Nanobody substitutions against an Actinoplanes aureus anti-sigma factor antagonist

Target, the anti-sigma factor antagonist or possibly one domain of it: MPAGIGATAIATVTEDRSDVAVLHLRGELDADTAPQLQATLSQLLERPVPRIVVDLTALKFCDSVGLSALITSRQVILARGGWLRLAGANPFLAALLDTVGLSTYFPTFPSVAAALDA

Starting nanobody: QVQLQESGGGLVQPGGSLRLSCAASGTLASIYVLGWYRQAPGKERELVASILRNGITNYAESVEGRFTISRDNVKNTLYLQMNSLKPEDTAMYYCRDKVRRSWGQGTQVTVSS

The site on the target combined helical residues (Pro91, Phe92, Leu93, Ala95, Leu96 and Thr99) with loop residues (Glu28, Asp30, Ala31, Asp32, Leu59, Lys60, Phe61 and Asn90). The starting nanobody brought CDR2 against target Phe92, CDR1 against Phe61 and Thr99, and the positive charges of CDR3 to Glu28 and Asp32. Its framework also reached Glu28 and the target's N-terminal stretch. Residues are numbered sequentially along each chain, without an antibody numbering scheme.

All structures and effects on binding described here were computed rather than measured, and they may be mistaken. Each design was compared with the parent sequence, meaning the best one up to that point.

The first design combined Y32H and R101N and was predicted to diminish binding. In the parent, nanobody Tyr32 had lain against target Thr99 and hydrogen-bonded to it, while nanobody Arg101 formed a salt bridge with target Asp32. The variant could not be placed reliably on the target, and neither substitution could be blamed alone.

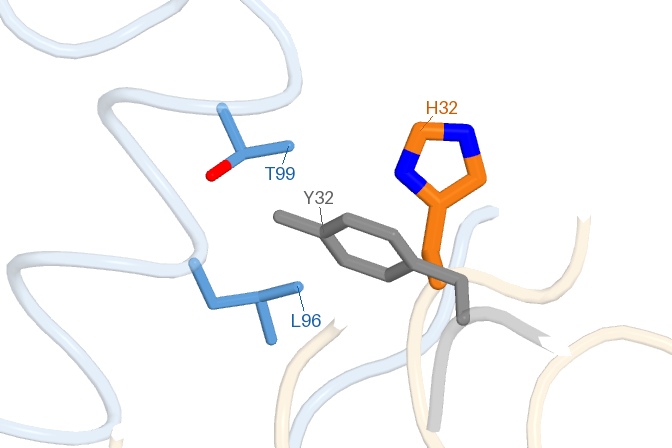
Y32H is shown near target Leu96 and Thr99, with the old side chain gray, the new one orange and target residues blue, as in all the close-ups. Throughout, dashed lines are the polar contacts of just the one model drawn; the description keeps to bonds found in a majority of the models.

L52F, in CDR2, brought a predicted loss. Nanobody Leu52 had rested against target Phe92, but with phenylalanine there the binding arrangement became uncertain. A rigid ring may have been too bulky for the space.

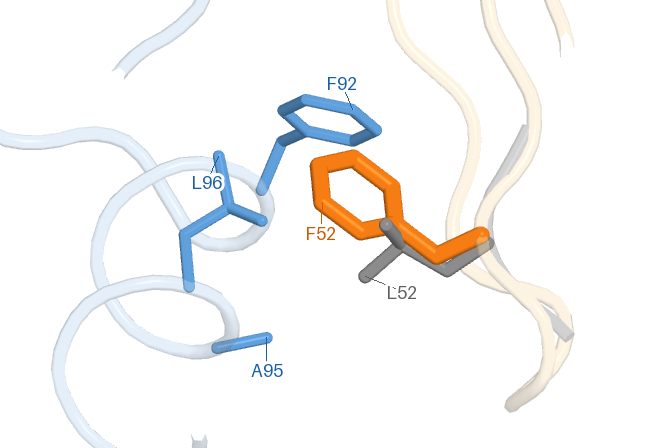
L52F is laid onto the earlier design's pose, beside target Phe92, Ala95 and Leu96.

With S50K and T57S, the modelled interaction got weaker. Nanobody Ser50 had contacted target Phe92, which Thr57 only grazed, and the variant gave no dependable complex. A long, charged lysine would plausibly sit poorly by that aromatic ring, although its effect was not separated from that of T57S.

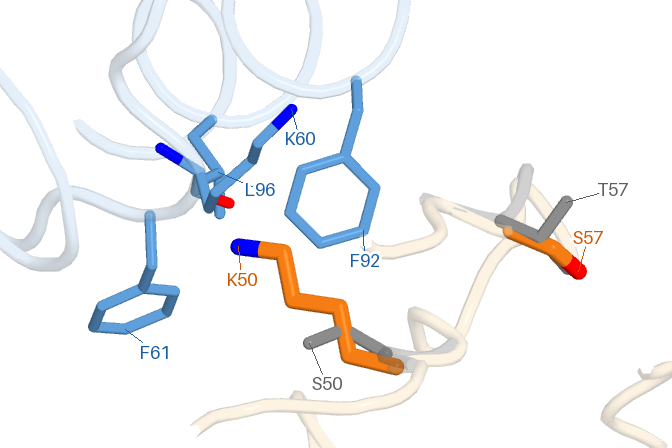
S50K and T57S are laid onto the earlier design's pose, with target Lys60, Phe61, Phe92 and Leu96.

S50N produced a large predicted gain. Asparagine kept the serine's contact with target Phe92 and added a hydrogen bond to the backbone of target Lys60, while nanobody Leu47 and Asn58 both gained contact with that lysine. The slightly longer side chain seemed to seat this face of the nanobody more closely. This design became the parent sequence.

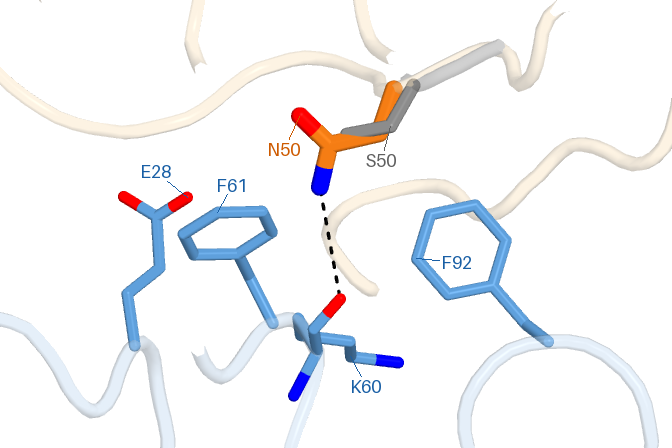
S50N is shown among target Glu28, Lys60, Phe61 and Phe92.

Pairing I56Y with R101K left predicted binding about the same. Where nanobody Ile56 had met only target Phe92, tyrosine also covered Pro91 and Ala95. Lys101, however, gave up the salt bridges that arginine made with target Asp30 and Asp32 in this parent and merely brushed Asp63. A gain and a loss may have cancelled. Neither substitution was carried forward from this design.

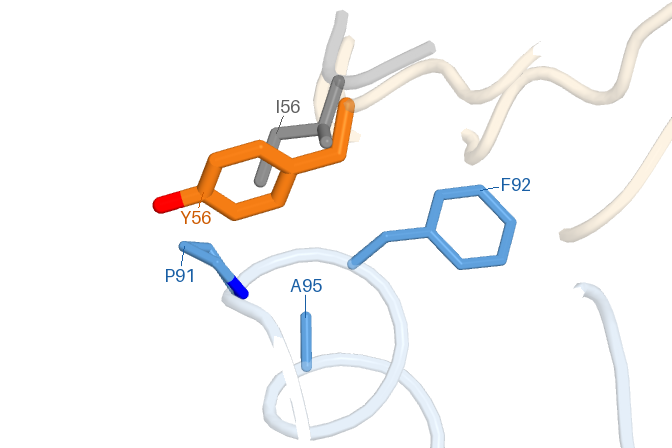
I56Y is shown with target Pro91, Phe92 and Ala95.

N58L was predicted to diminish binding sharply. Leucine still touched target Lys60 and Phe92, but it could not reproduce the hydrogen bond from nanobody Asn58 to the Lys60 backbone. The neighboring backbone hydrogen bond from nanobody Tyr59 to Lys60 also disappeared, suggesting that the asparagine helped hold this stretch of CDR2 in place.

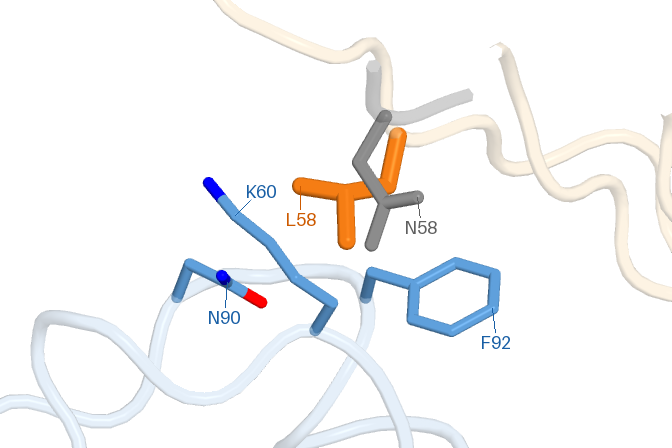
N58L is shown beside target Lys60, Asn90 and Phe92.

Y59N made no appreciable difference to the modelled interaction. Nanobody residue 59 bonded to target Lys60 through its own backbone, which asparagine did just as tyrosine had. The parent sequence was retained.

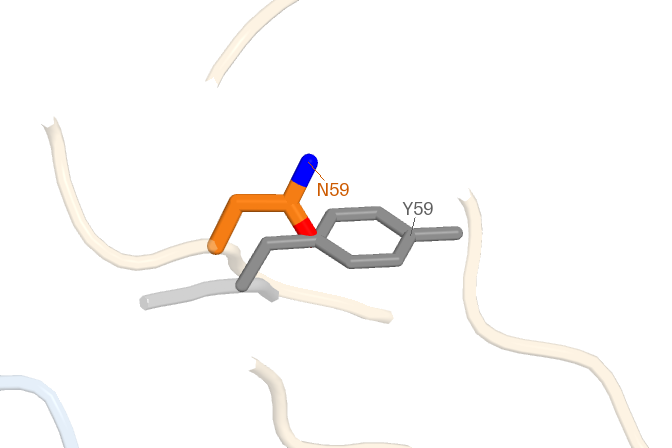
Y59N is shown with no target residue close enough to be drawn.

The combination of L52M and I56Y was predicted to boost binding. Nanobody Met52 extended beyond the leucine's contact with target Phe92 to Ala95 and Leu96, and Tyr56 added Pro91 to its contact with Phe92. A flexible methionine may have followed the helix surface in a way that phenylalanine could not. The credit belonged to the pair, since neither was tried alone, and both entered the parent sequence.

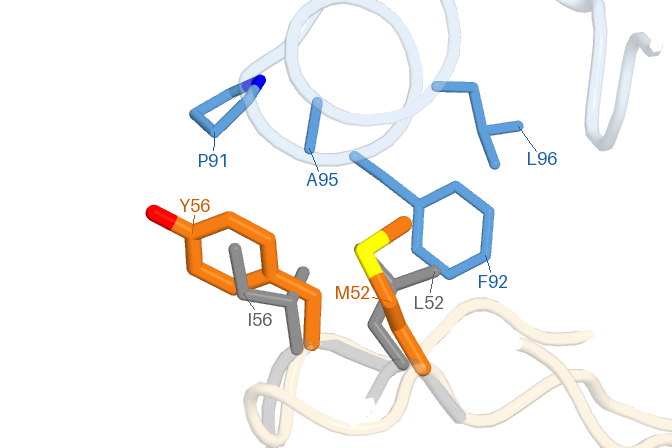
L52M and I56Y are shown against target Pro91, Phe92, Ala95 and Leu96.

Y56E caused a large predicted loss. Glutamate at this nanobody position kept contact with target Phe92 but lost Pro91. Aromatic rings pack well against proline, and the substitution probably traded that broad surface for a charge poorly suited to a nonpolar patch.

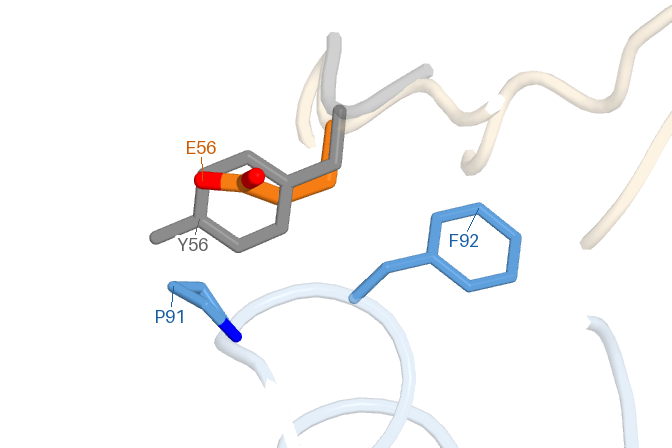
Y56E is shown next to target Pro91 and Phe92.

The modelled interaction got much weaker with N58H. Nanobody Asn58 had bonded to the target's Lys60 backbone and nestled against Lys60 and Phe92, whereas the histidine variant had no trustworthy placement. Histidine can form hydrogen bonds too, so its size or geometry was a plausible obstacle.

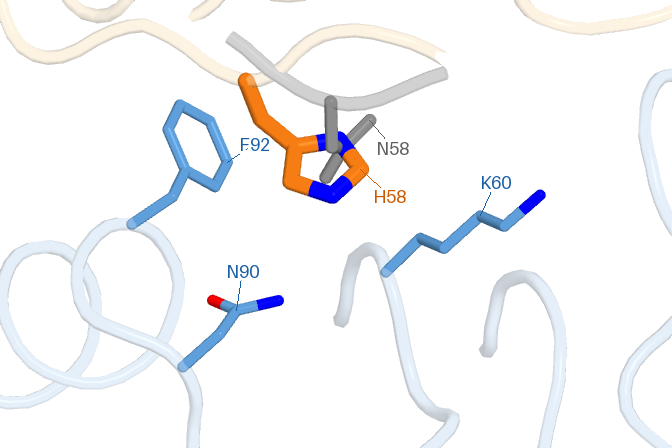
N58H is shown with target Lys60, Asn90 and Phe92.

For M52Q, the prediction was a steep loss of binding. Glutamine still touched target Phe92 and Leu96 and even bonded to the Phe92 backbone, while nanobody Asn58 gained a hydrogen bond to target Asn90. However, the methionine's contact with Ala95 was gone, as were the links from nanobody Tyr59 to target Lys60 and from Arg101 to target Asp30. The new hydrogen bonds apparently did not repay the cost of putting a polar amide on a hydrophobic surface.

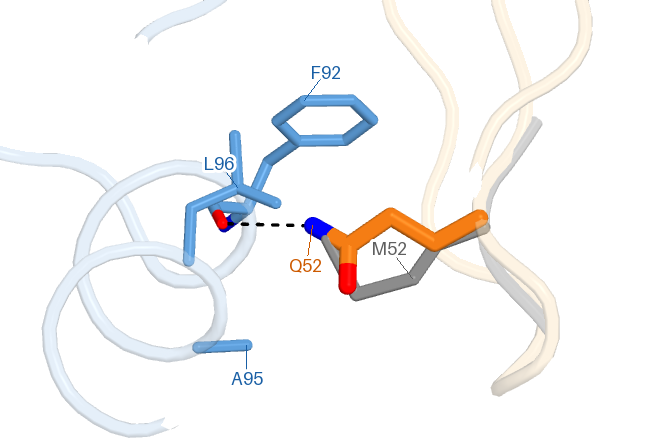
M52Q is shown beside target Phe92, Ala95 and Leu96.

Together, Y59E and R101S were predicted to diminish binding. Nanobody Glu59 preserved the backbone hydrogen bond to target Lys60, but Ser101 made no lasting contact in place of the arginine's salt bridges to target Asp30 and Asp32. Those lost bridges were the likelier cause, though an effect of the new charge at 59 could not be excluded.

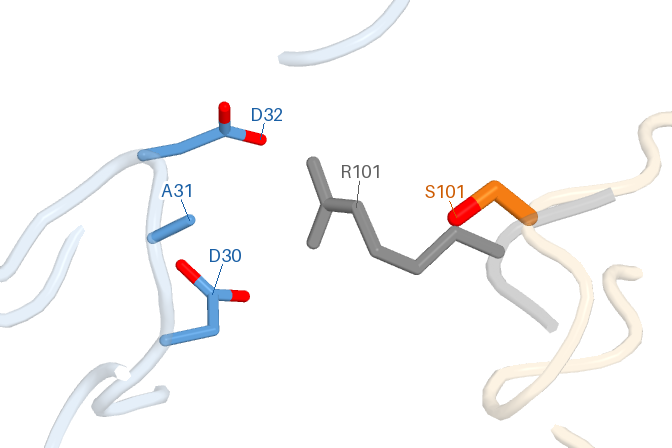
R101S is shown near target Asp30, Ala31 and Asp32.

N50L made the modelled interaction stronger. Leucine gave up the asparagine's hydrogen bond to the target's Lys60 backbone but touched both Phe61 and Phe92, and nanobody Asn58 gained a hydrogen bond to target Asn90. The earlier bond from position 50 was therefore dispensable. Filling the space by the two rings with an uncharged side chain may have been the common benefit of asparagine and leucine. The substitution joined the parent sequence.

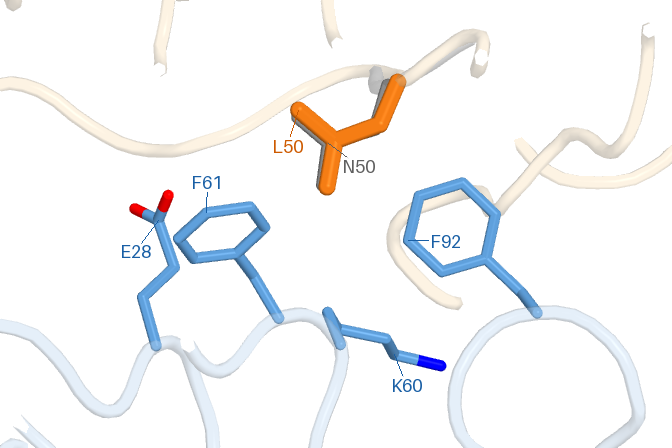
N50L is shown among target Glu28, Lys60, Phe61 and Phe92.

A predicted loss followed N58E. Glutamate formed a salt bridge with target Lys60, kept the hydrogen bond to Asn90 and still touched Lys60 and Phe92, but it lost the bond to the Lys60 backbone. Unlike asparagine, a charged glutamate side chain cannot donate a hydrogen bond, and the salt bridge seemed an inadequate replacement.

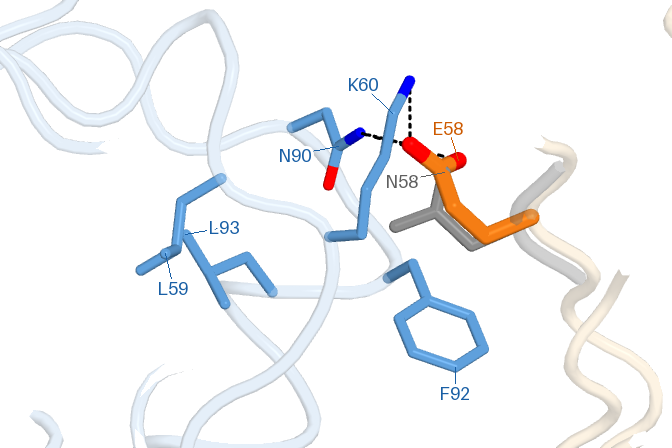
N58E is shown with target Leu59, Lys60, Asn90, Phe92 and Leu93.

Y56N with R101G weakened the modelled interaction. Nanobody Tyr56 had covered target Pro91, Phe92 and Ala95, which the smaller asparagine only skimmed. Gly101 offered nothing to replace the arginine's salt bridge to target Asp32. Either loss, or both, could have accounted for the result.

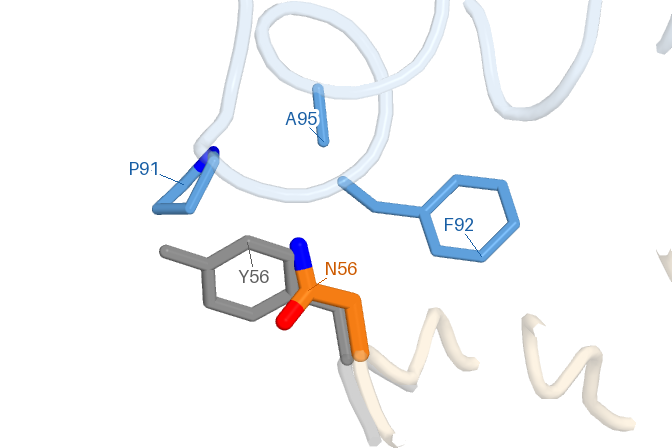
Y56N is shown beside target Pro91, Phe92 and Ala95.

Predicted binding was essentially unchanged by Y32M, in CDR1. Methionine stayed against target Thr99 without the tyrosine's hydrogen bond, which suggested that this bond contributed little. The parent sequence kept its tyrosine.

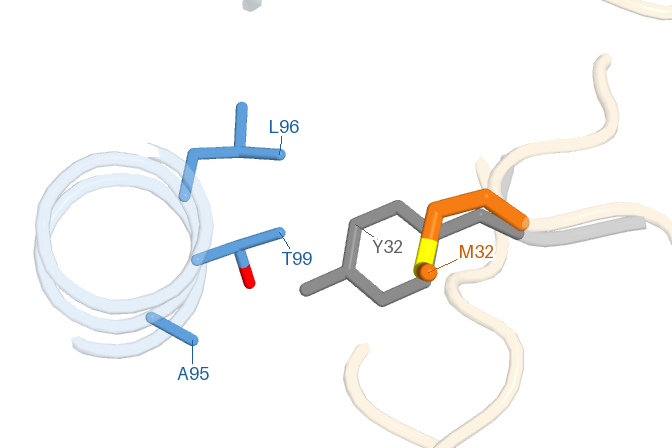
Y32M is shown near target Ala95, Leu96 and Thr99.

N54S gave neither a clear predicted gain nor a clear loss. Nanobody Asn54 had made only glancing contact with target Ala95, and serine made no persistent contact, as might be expected at the edge of an interface. It was not carried forward.

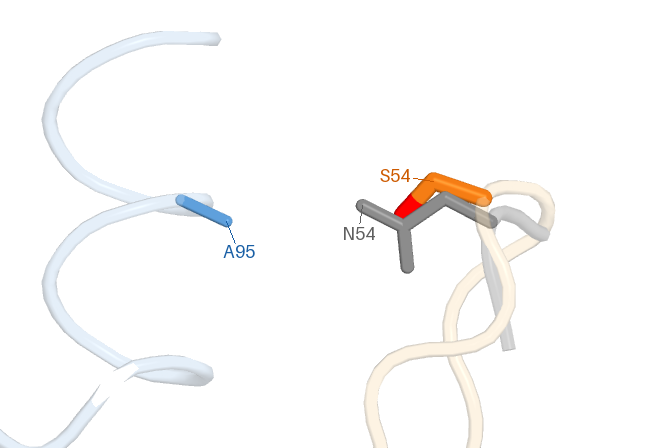
N54S is shown with target Ala95.

The best design overall was the one produced by N50L. It differed from the start by S50L, L52M and I56Y, all in CDR2, and was predicted to bind far more strongly, with a confidently modelled interface.

Final nanobody: QVQLQESGGGLVQPGGSLRLSCAASGTLASIYVLGWYRQAPGKERELVALIMRNGYTNYAESVEGRFTISRDNVKNTLYLQMNSLKPEDTAMYYCRDKVRRSWGQGTQVTVSS

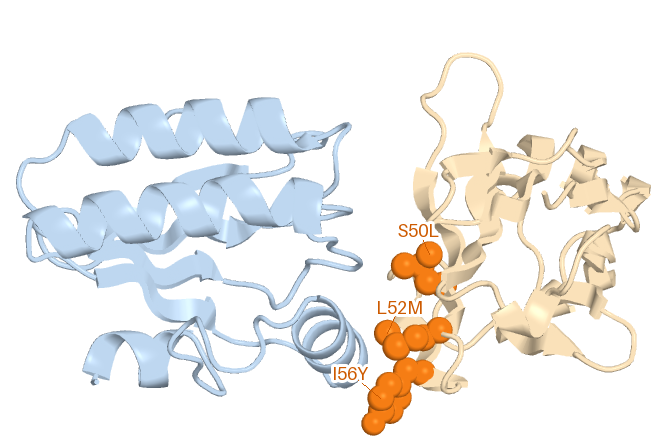
The whole final complex is shown with the target pale blue, the nanobody pale orange and the side chains that differ from the start as orange spheres.

The predictions favored a binder that covered the hydrophobic surface around target Phe92. That meant leucine at nanobody position 50 against target Phe61 and Phe92, flexible methionine at 52 reaching Ala95 and Leu96, and tyrosine at 56 over Pro91. Beside this patch they favored asparagine at 58, bonded to the target's Lys60 backbone and Asn90, over all three replacements tried. Arginine at 101, paired with target Asp32, also appeared worth keeping, although it was never changed alone.

The final interface also used nanobody Val33 against target Phe61, Tyr37 and Leu47 at Glu28, and Lys98 in a salt bridge with Glu28, but these positions went untested. Nanobody positions 32, 54 and 59 each tolerated a single substitution without predicted benefit. The changes the predictions argued against were a rigid ring or polar amide at 52, a negative charge at 56, loss of the asparagine at 58 and, less certainly, lysine at 50.